Mutations in a minibinder modeled against an Alishewanella protein

The target was a nuclear transport factor 2 family protein from Alishewanella, or possibly one domain of it.

Target sequence: MITALFDSIDTKDINAFANFLAEDVIFCFSNWPQVEGKANVKNAVNAFLQSIAGIEHQVLAYWQPDDMLICRGLVTYTRHDNTSLSVPFANTLQILDGKISDYRIFADISAL

Starting minibinder sequence: SPIRQLRRVITTLEDTLIDTIEERARKKRAEEAGEDPEENRREARQLFQLIAFLIQLIAQKERQLEELIRAQQ

Structure prediction before any mutation:
């Protein structure tokens, strides 16, 4: 799941990304207000992906405690001026009925 | 060995990261349930800061580990 999920994001395939999500998914980036519902998350993620020229995830470790999937690694953002920012990240995914019901991202992209 | 010691440090930090993520998740669930919402929100924000610190420290230690491994090749 994680490899295919990040491939969908890193290729900006928003329909493939949305297919991982439950209809009532909760999405939260760091301490920002959460986004609720598959359509809203799809739109928010797509808007973010269009604001950057590229994104690449490198997963360095993952764990599956209970029904939670946790991963960490490095994410590299390419800005439209072709400069880049690489930061550590962690994701947590709650899986219900084979779909992501809760998706949380921990990363400091304040320098983006 | 220095490589084994550094790998143990990274594993310990990863265990702490997982525990911290799970603790934050408990605070967020309590907040959403209306249980002391301002306090649980504040604690969840503090735990987020610790998570961010831990992922940066782990990445730093991994760079050090890669350098040690490369130096032995």
């Amino acid at each position: 799941m994680i490899t295919a999920l990040f491939d969908s994001i890193d290729t900006k395939d928003i329909n493939a990304f949305a297919n991982f999500l439950a209809e009532d998914v909760i999405f939260c980036f760091s301490n920002w207000p959460q986004v609720e519902g598959k359509a809203n998350v799809k739109n928010a993620v797509n808007a973010f992906l269009q604001s950057i020229a590229g994104i690449e995830h490198q997963v360095l470790a993952y764990w599956q405690p209970d029904d939670m999937l946790i991963c960490r690694g490095l994410v590299t953002y390419t800005r439209h001026d072709n400069t880049s920012l690489s930061v550590p990240f962690a994701n947590t995914l709650q899986i219900l009925d084979g779909k992501i019901s809760d998706y949380r991202i921990f990363a400091d992209i304040s320098a983006l | 060995s220095p490589i084994r010691q550094l790998r143990r440090v990274i594993t310990t930090l990863e265990d702490t990261l997982i525990d911290t993520i799970e603790e934050r998740a408990r605070k967020k669930r309590a907040e959403e349930a209306g249980e002391d919402p301002e306090e649980n929100r504040r604690e969840a924000r503090q735990l987020f800061q610790l998570i961010a610190f831990l992922i940066q420290l782990i990445a730093q230690k991994e760079r050090q580990l890669e350098e040690l491994i490369r130096a032995q090749q």

All structures of the target with a binder were computer models, and all binding outcomes were predicted from them rather than measured.

Round 1 made the mutation I18L in the binder's first helix, and the variant ranked far lower than the starting design. I18 had rested against target W63, whereas with leucine the binder could not be placed on the target with confidence. The two side chains are equal in size and similarly hydrophobic, so the position of the branch may have mattered. The starting sequence remained the working design.

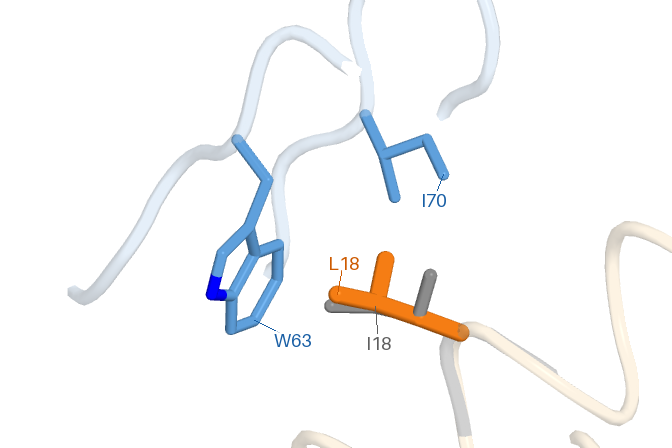
I18L overlaid on the earlier design's pose near target W63 and I70, with the old side chain in gray, the new one in orange and target residues in blue. Each close-up shows one of several predicted models, with close polar atoms joined by dashes; only those that persist from model to model count as bonds in the text.

In round 2, R24Y in the first helix was predicted to strengthen binding greatly. The arginine had touched target F106 but also held a positive charge near target R104. Tyrosine kept the F106 contact with a neutral aromatic ring, which probably relieved the repulsion, although binder K28 now lay near R104. This variant became the working design.

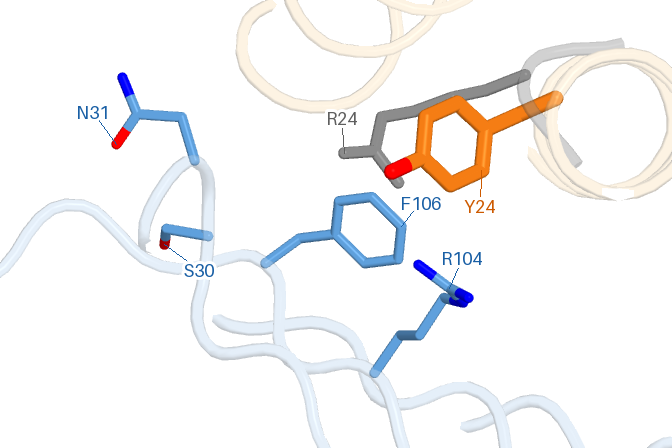
R24Y with target S30, N31, R104 and F106.

Round 3 combined Y24F with A52L in the second helix, and computed binding went up. Y24 had contacted only target F106, while F24 lay against both F106 and R104. A52 had no stable partner, but the longer leucine reached target F106 and A107, even as binder I55 lost touch with F106. The added nonpolar packing may explain the gain, though neither mutation could be credited alone. Both were carried into the working design.

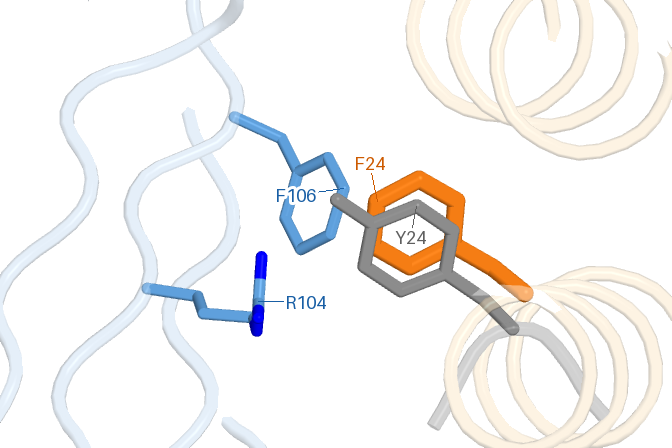
Y24F beside target R104 and F106.

Round 4 introduced E62D in the second helix, which left the ranking essentially unchanged. Aspartate formed a salt bridge with target R72 just as glutamate had, suggesting that the charge mattered more here than the length of the side chain. The working design kept E62.

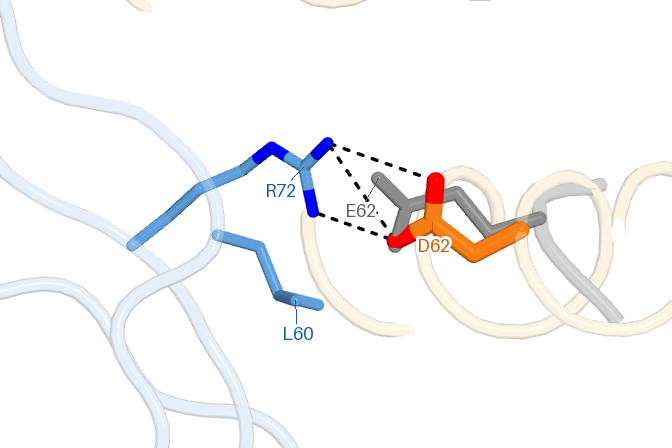
E62D near target L60 and R72.

Round 5 paired T11S in the first helix with A59D in the second, a combination predicted to be harmless. Neither threonine nor serine at position 11 made lasting contact with the target. Aspartate at position 59 sat against target P88 as alanine had, so its charge could apparently be accommodated. With nothing gained, neither mutation was adopted.

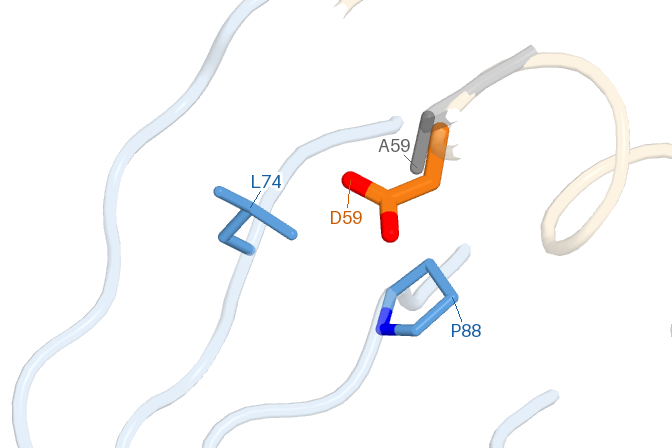
A59D near target L74 and P88.

In round 6, I18P and E32A, both in the first helix, gave a variant that was inferior by the score. Proline still touched target W63, and binder L17 gained contacts with target W63 and R72, but alanine could not keep the salt bridge that E32 made with target R104 in the working design. The lost charge pair may have been responsible, as may proline's tendency to distort a helix. Both mutations were discarded.

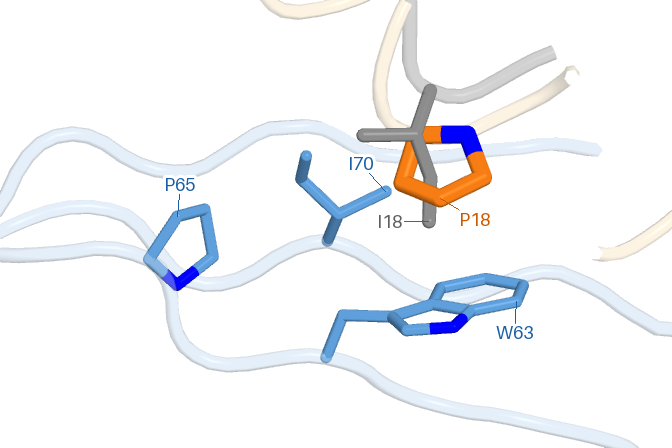
I18P among target W63, P65 and I70.

Round 7 tested F24Y together with L47A in the second helix, and computed binding stayed about level. The restored tyrosine kept the contact with target F106 but not the packing against target R104. Position 47 had no regular target partner before or after. Either aromatic ring therefore seemed to suit position 24, which hinted, without proving it, that A52L had supplied much of the gain in round 3. The working design was unchanged.

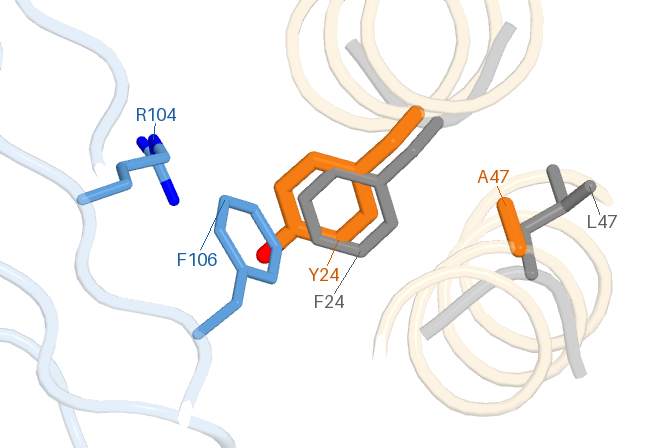
F24Y and L47A, shown with target R104 and F106.

Round 8 made Q56R in the second helix and had no appreciable effect on predicted binding. Arginine lay against target P88 as glutamine had, and it formed no new salt bridge. The contact probably relied on the carbon chain that both residues offer more than on their polar tips. Q56 was retained.

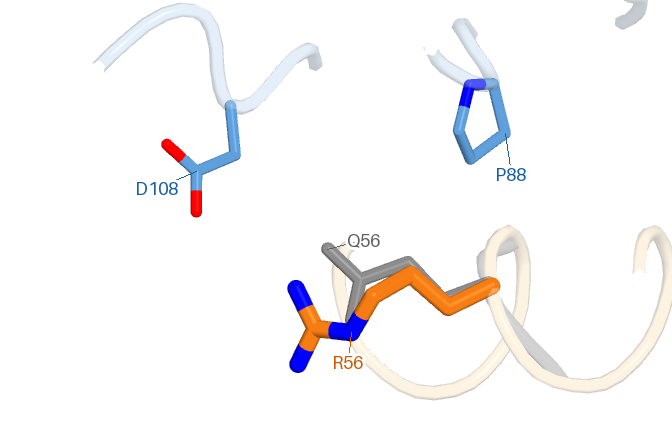
Q56R near target P88 and D108.

Round 9 brought together E14K in the first helix and F48D in the second, and the pair was predicted to be very harmful. E14 had packed against target W63 and R72 and formed a salt bridge with R72, while lysine kept only the W63 contact. F48 had touched target S30, N31 and F106, and aspartate lost F106. The binder also shifted, separating its I21 from target I70 and its A59 from target P88. New contacts from binder L17 to target W63 and binder I18 to target P65, and a hydrogen bond from binder K28 to the backbone of target N31, did not compensate. Both the charge reversal and the missing ring were plausible causes, and the variant was rejected.

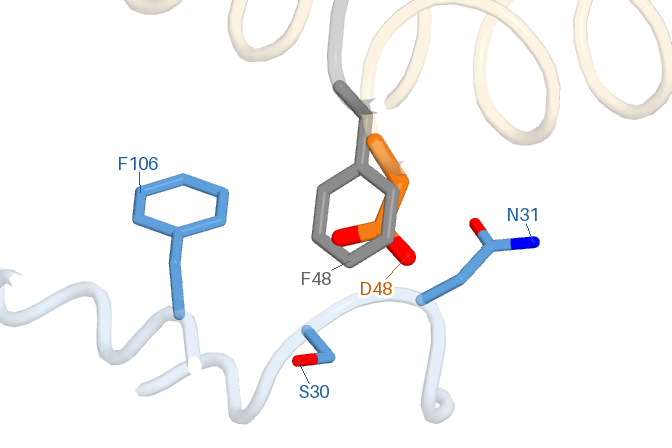
F48D with target S30, N31 and F106.

Round 10 combined K28R in the first helix with F48H, and the variant ranked about the same as the working design. K28 had only grazed target R104, and arginine put a like charge close to it. Histidine at position 48 lost target N31 but still met target S30 and F106. Unlike aspartate, it preserved a flat ring against F106, which may have been sufficient. Neither mutation was kept.

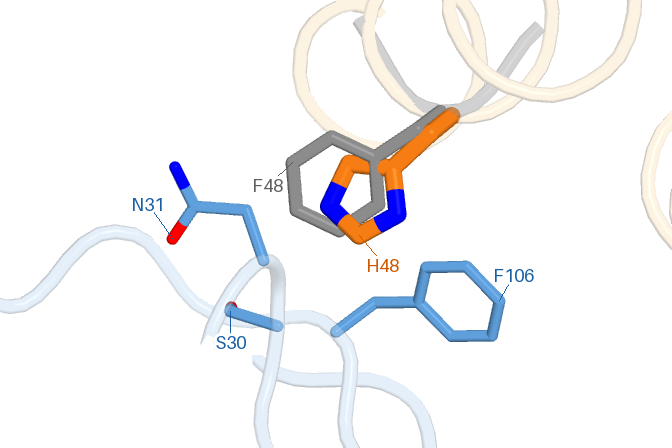
F48H with target S30, N31 and F106.

In round 11, I55M and I58Q were placed in the second helix, and computed binding went down sharply. Methionine kept the contacts of I55 with target P88 and F89 and added target A90 and F106. Glutamine lay against target R72, as I58 had, and added a hydrogen bond to it. Elsewhere, binder A25 reached target M68, but binder E14, I21 and F48 lost their packing against target R72, T92 and N31, respectively. The local gains may have come at the expense of the overall fit, though the contacts did not clearly explain so large a drop. Both isoleucines stayed.

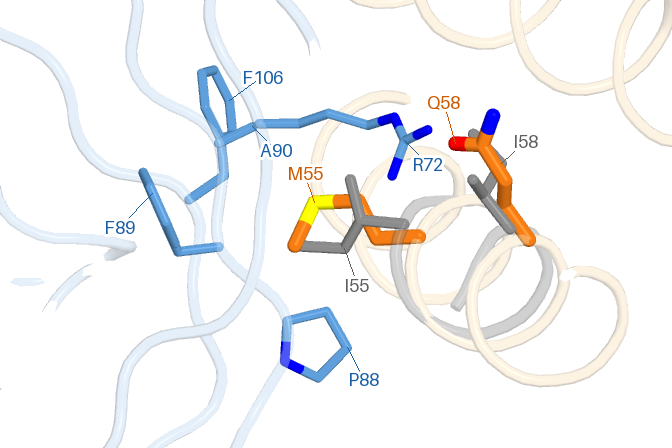
I55M and I58Q with target R72, P88, F89, A90 and F106.

Round 12 tested A59D alone, and it was predicted to be harmless. Aspartate again took over the contact that alanine made with target P88. This agreed with round 5 and showed that the tolerance did not depend on T11S. The working design kept A59.

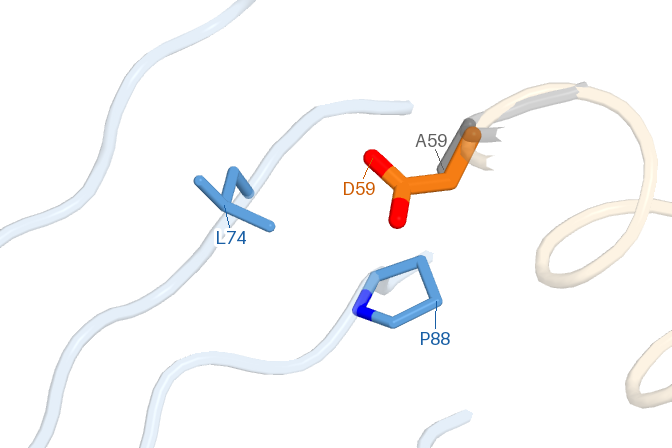
A59D as a single mutation, near target L74 and P88.

Round 13 made I55V and A59V, which together were predicted to weaken binding severely. The shorter valine at position 55 no longer packed against target P88 and F89 and only brushed target A90. Valine at position 59 made just marginal contact with P88, where alanine had packed. Binder E14 and F48 also lost their packing against target R72 and N31, respectively. Poorer coverage of the P88 and F89 patch was a likely cause, and valine's low helix propensity may have contributed. The variant was dropped.

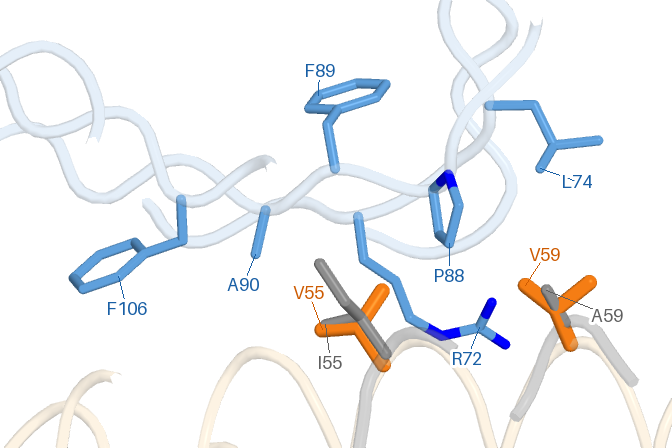
I55V and A59V with target R72, L74, P88, F89, A90 and F106.

Round 14 paired E14I with I51F in the second helix, and the result was far inferior by the score. No reliable binding arrangement emerged, so the new contacts were unknown. Isoleucine could not reproduce the salt bridge from E14 to target R72, and phenylalanine may have been too bulky where I51 had met target F106. The two effects could not be separated, and neither mutation was adopted.

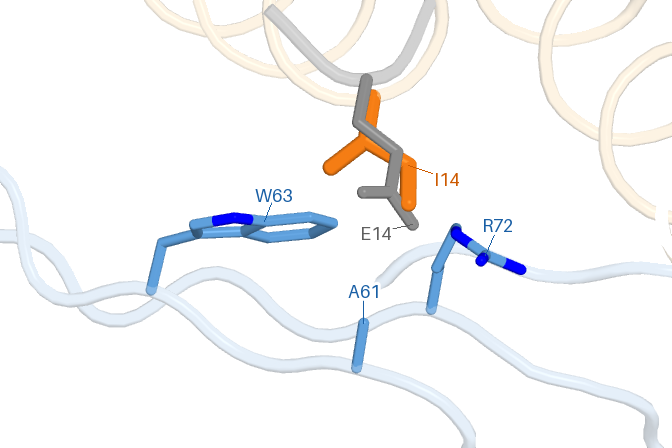
E14I overlaid on the earlier design's pose, near target A61, W63 and R72.

In round 15, E14K was combined with F48A, and the variant ranked much lower. Its placement on the target was uncertain. Lysine replaced the acidic partner of target R72 with a like charge, while alanine removed the ring that had covered target S30, N31 and F106. As in round 9, both positions had changed, so either could have caused the decline. The working design was left as it was.

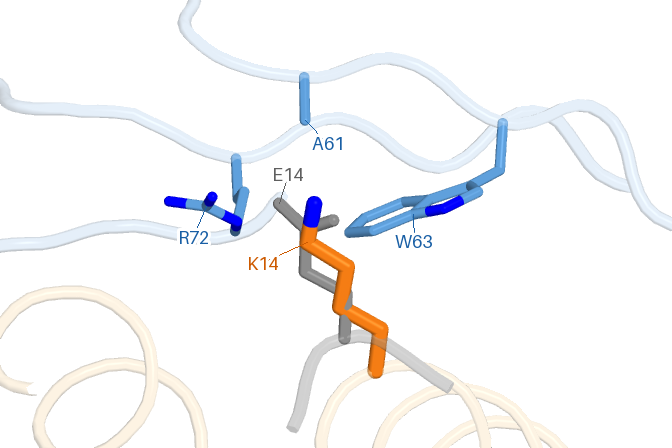
E14K near target A61, W63 and R72.

Round 16 introduced E14W and L52Y, and computed binding fell steeply. The model again gave no dependable position for the binder. Tryptophan offered no negative charge to target R72 and may have crowded target W63, while tyrosine may not have fitted the space that L52 filled beside target F106 and A107. Both were discarded.

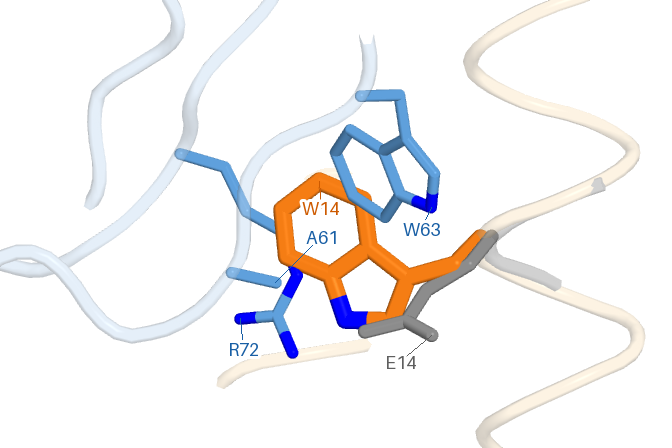
E14W overlaid on the earlier design's pose, near target A61, W63 and R72.

Round 17 made E14D and L17K in the first helix, a pair predicted to be highly harmful. No convincing complex was obtained. Aspartate kept the negative charge but may have been too short to reach target R72 while packing against target W63. L17 had made only slight contact with R72, and a lysine there could have brought a repelling charge near it. The cause remained unresolved, and the variant was not kept.

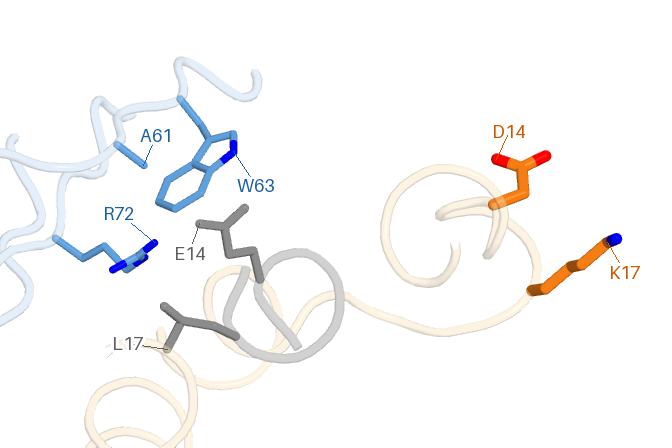
E14D and L17K overlaid on the earlier design's pose, with target A61, W63 and R72.

In round 18, I58W alone was predicted to weaken binding substantially. I58 had rested against target R72, and tryptophan touched both R72 and target W63. However, the binder moved on the target, and its Q56 lost contact with target P88. The large ring probably could not be accommodated without displacing the second helix. I58 was retained.

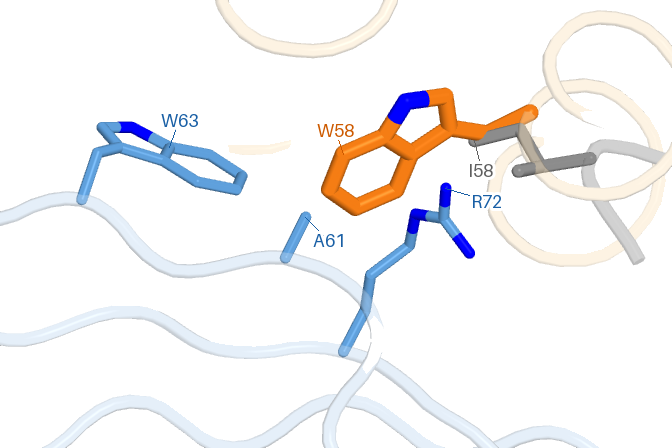
I58W with target A61, W63 and R72.

Round 19 tested T11S alone, and the ranking was practically unaffected. Neither side chain made sustained contact with the target, consistent with round 5 and with a position outside the interface. The working design kept T11.

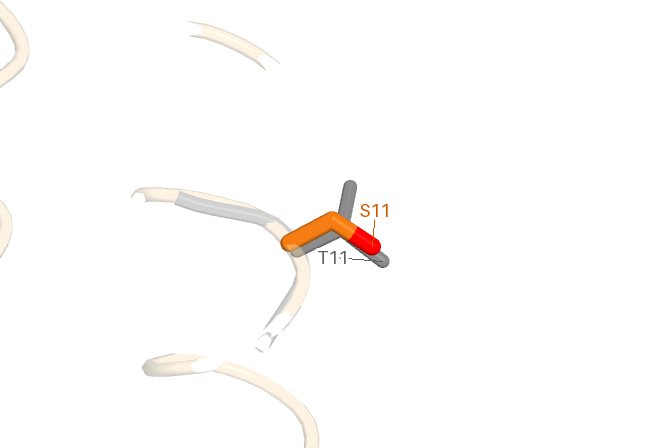
T11S, with no target residue close enough to be drawn.

The best design overall was the one established in round 3, which differed from the start by R24F and A52L. It ranked far higher than the starting design, and its interface was predicted with confidence.

Final minibinder sequence: SPIRQLRRVITTLEDTLIDTIEEFARKKRAEEAGEDPEENRREARQLFQLILFLIQLIAQKERQLEELIRAQQ

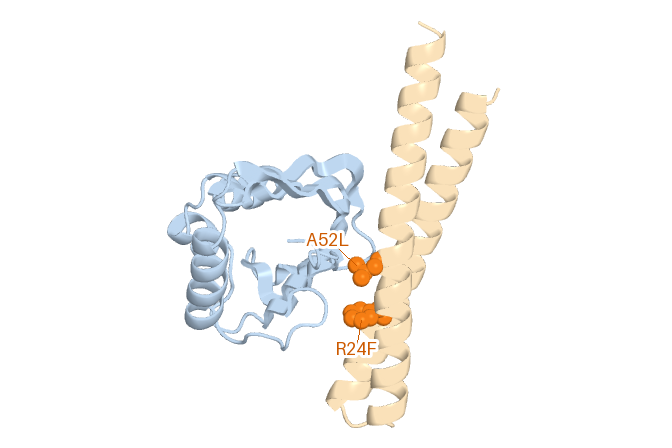
The whole final complex, with the target in pale blue, the binder in pale orange and the side chains that differ from the start as orange spheres.

Taken together, the predictions favored a binder that surrounded target F106 with neutral, mostly nonpolar side chains. The clearest gain came from an aromatic ring in place of arginine at binder position 24, beside target R104, and phenylalanine and tyrosine both appeared suitable. Binder F48, I51 and L52 completed this cluster. Histidine was tolerated at position 48, whereas variants with aspartate or alanine there, or with larger aromatics at 51 or 52, ranked far lower, although all of these also lacked E14.

The predictions also favored acidic partners for the target's arginines, with binder E14 and E62 facing R72 and binder E32 facing R104. Aspartate served equally well at position 62. Every variant without E14 ranked far lower, which made glutamate the prudent choice there even though it was never mutated alone.

Elsewhere, the modeled interface rested on binder isoleucines, with I18 against target W63, I21 against target M68, I70 and T92, I55 against target P88 and F89, and I58 against target R72. The predictions argued directly against leucine at 18 and tryptophan at 58, and paired mutations gave reason to avoid proline at 18, methionine or valine at 55, glutamine at 58 and valine at 59. Serine at 11, arginine at 56 and aspartate at 59 were tolerated without benefit. Overall, the predictions favored keeping the isoleucine shapes and the salt bridges while adding well-fitted neutral packing around target F106.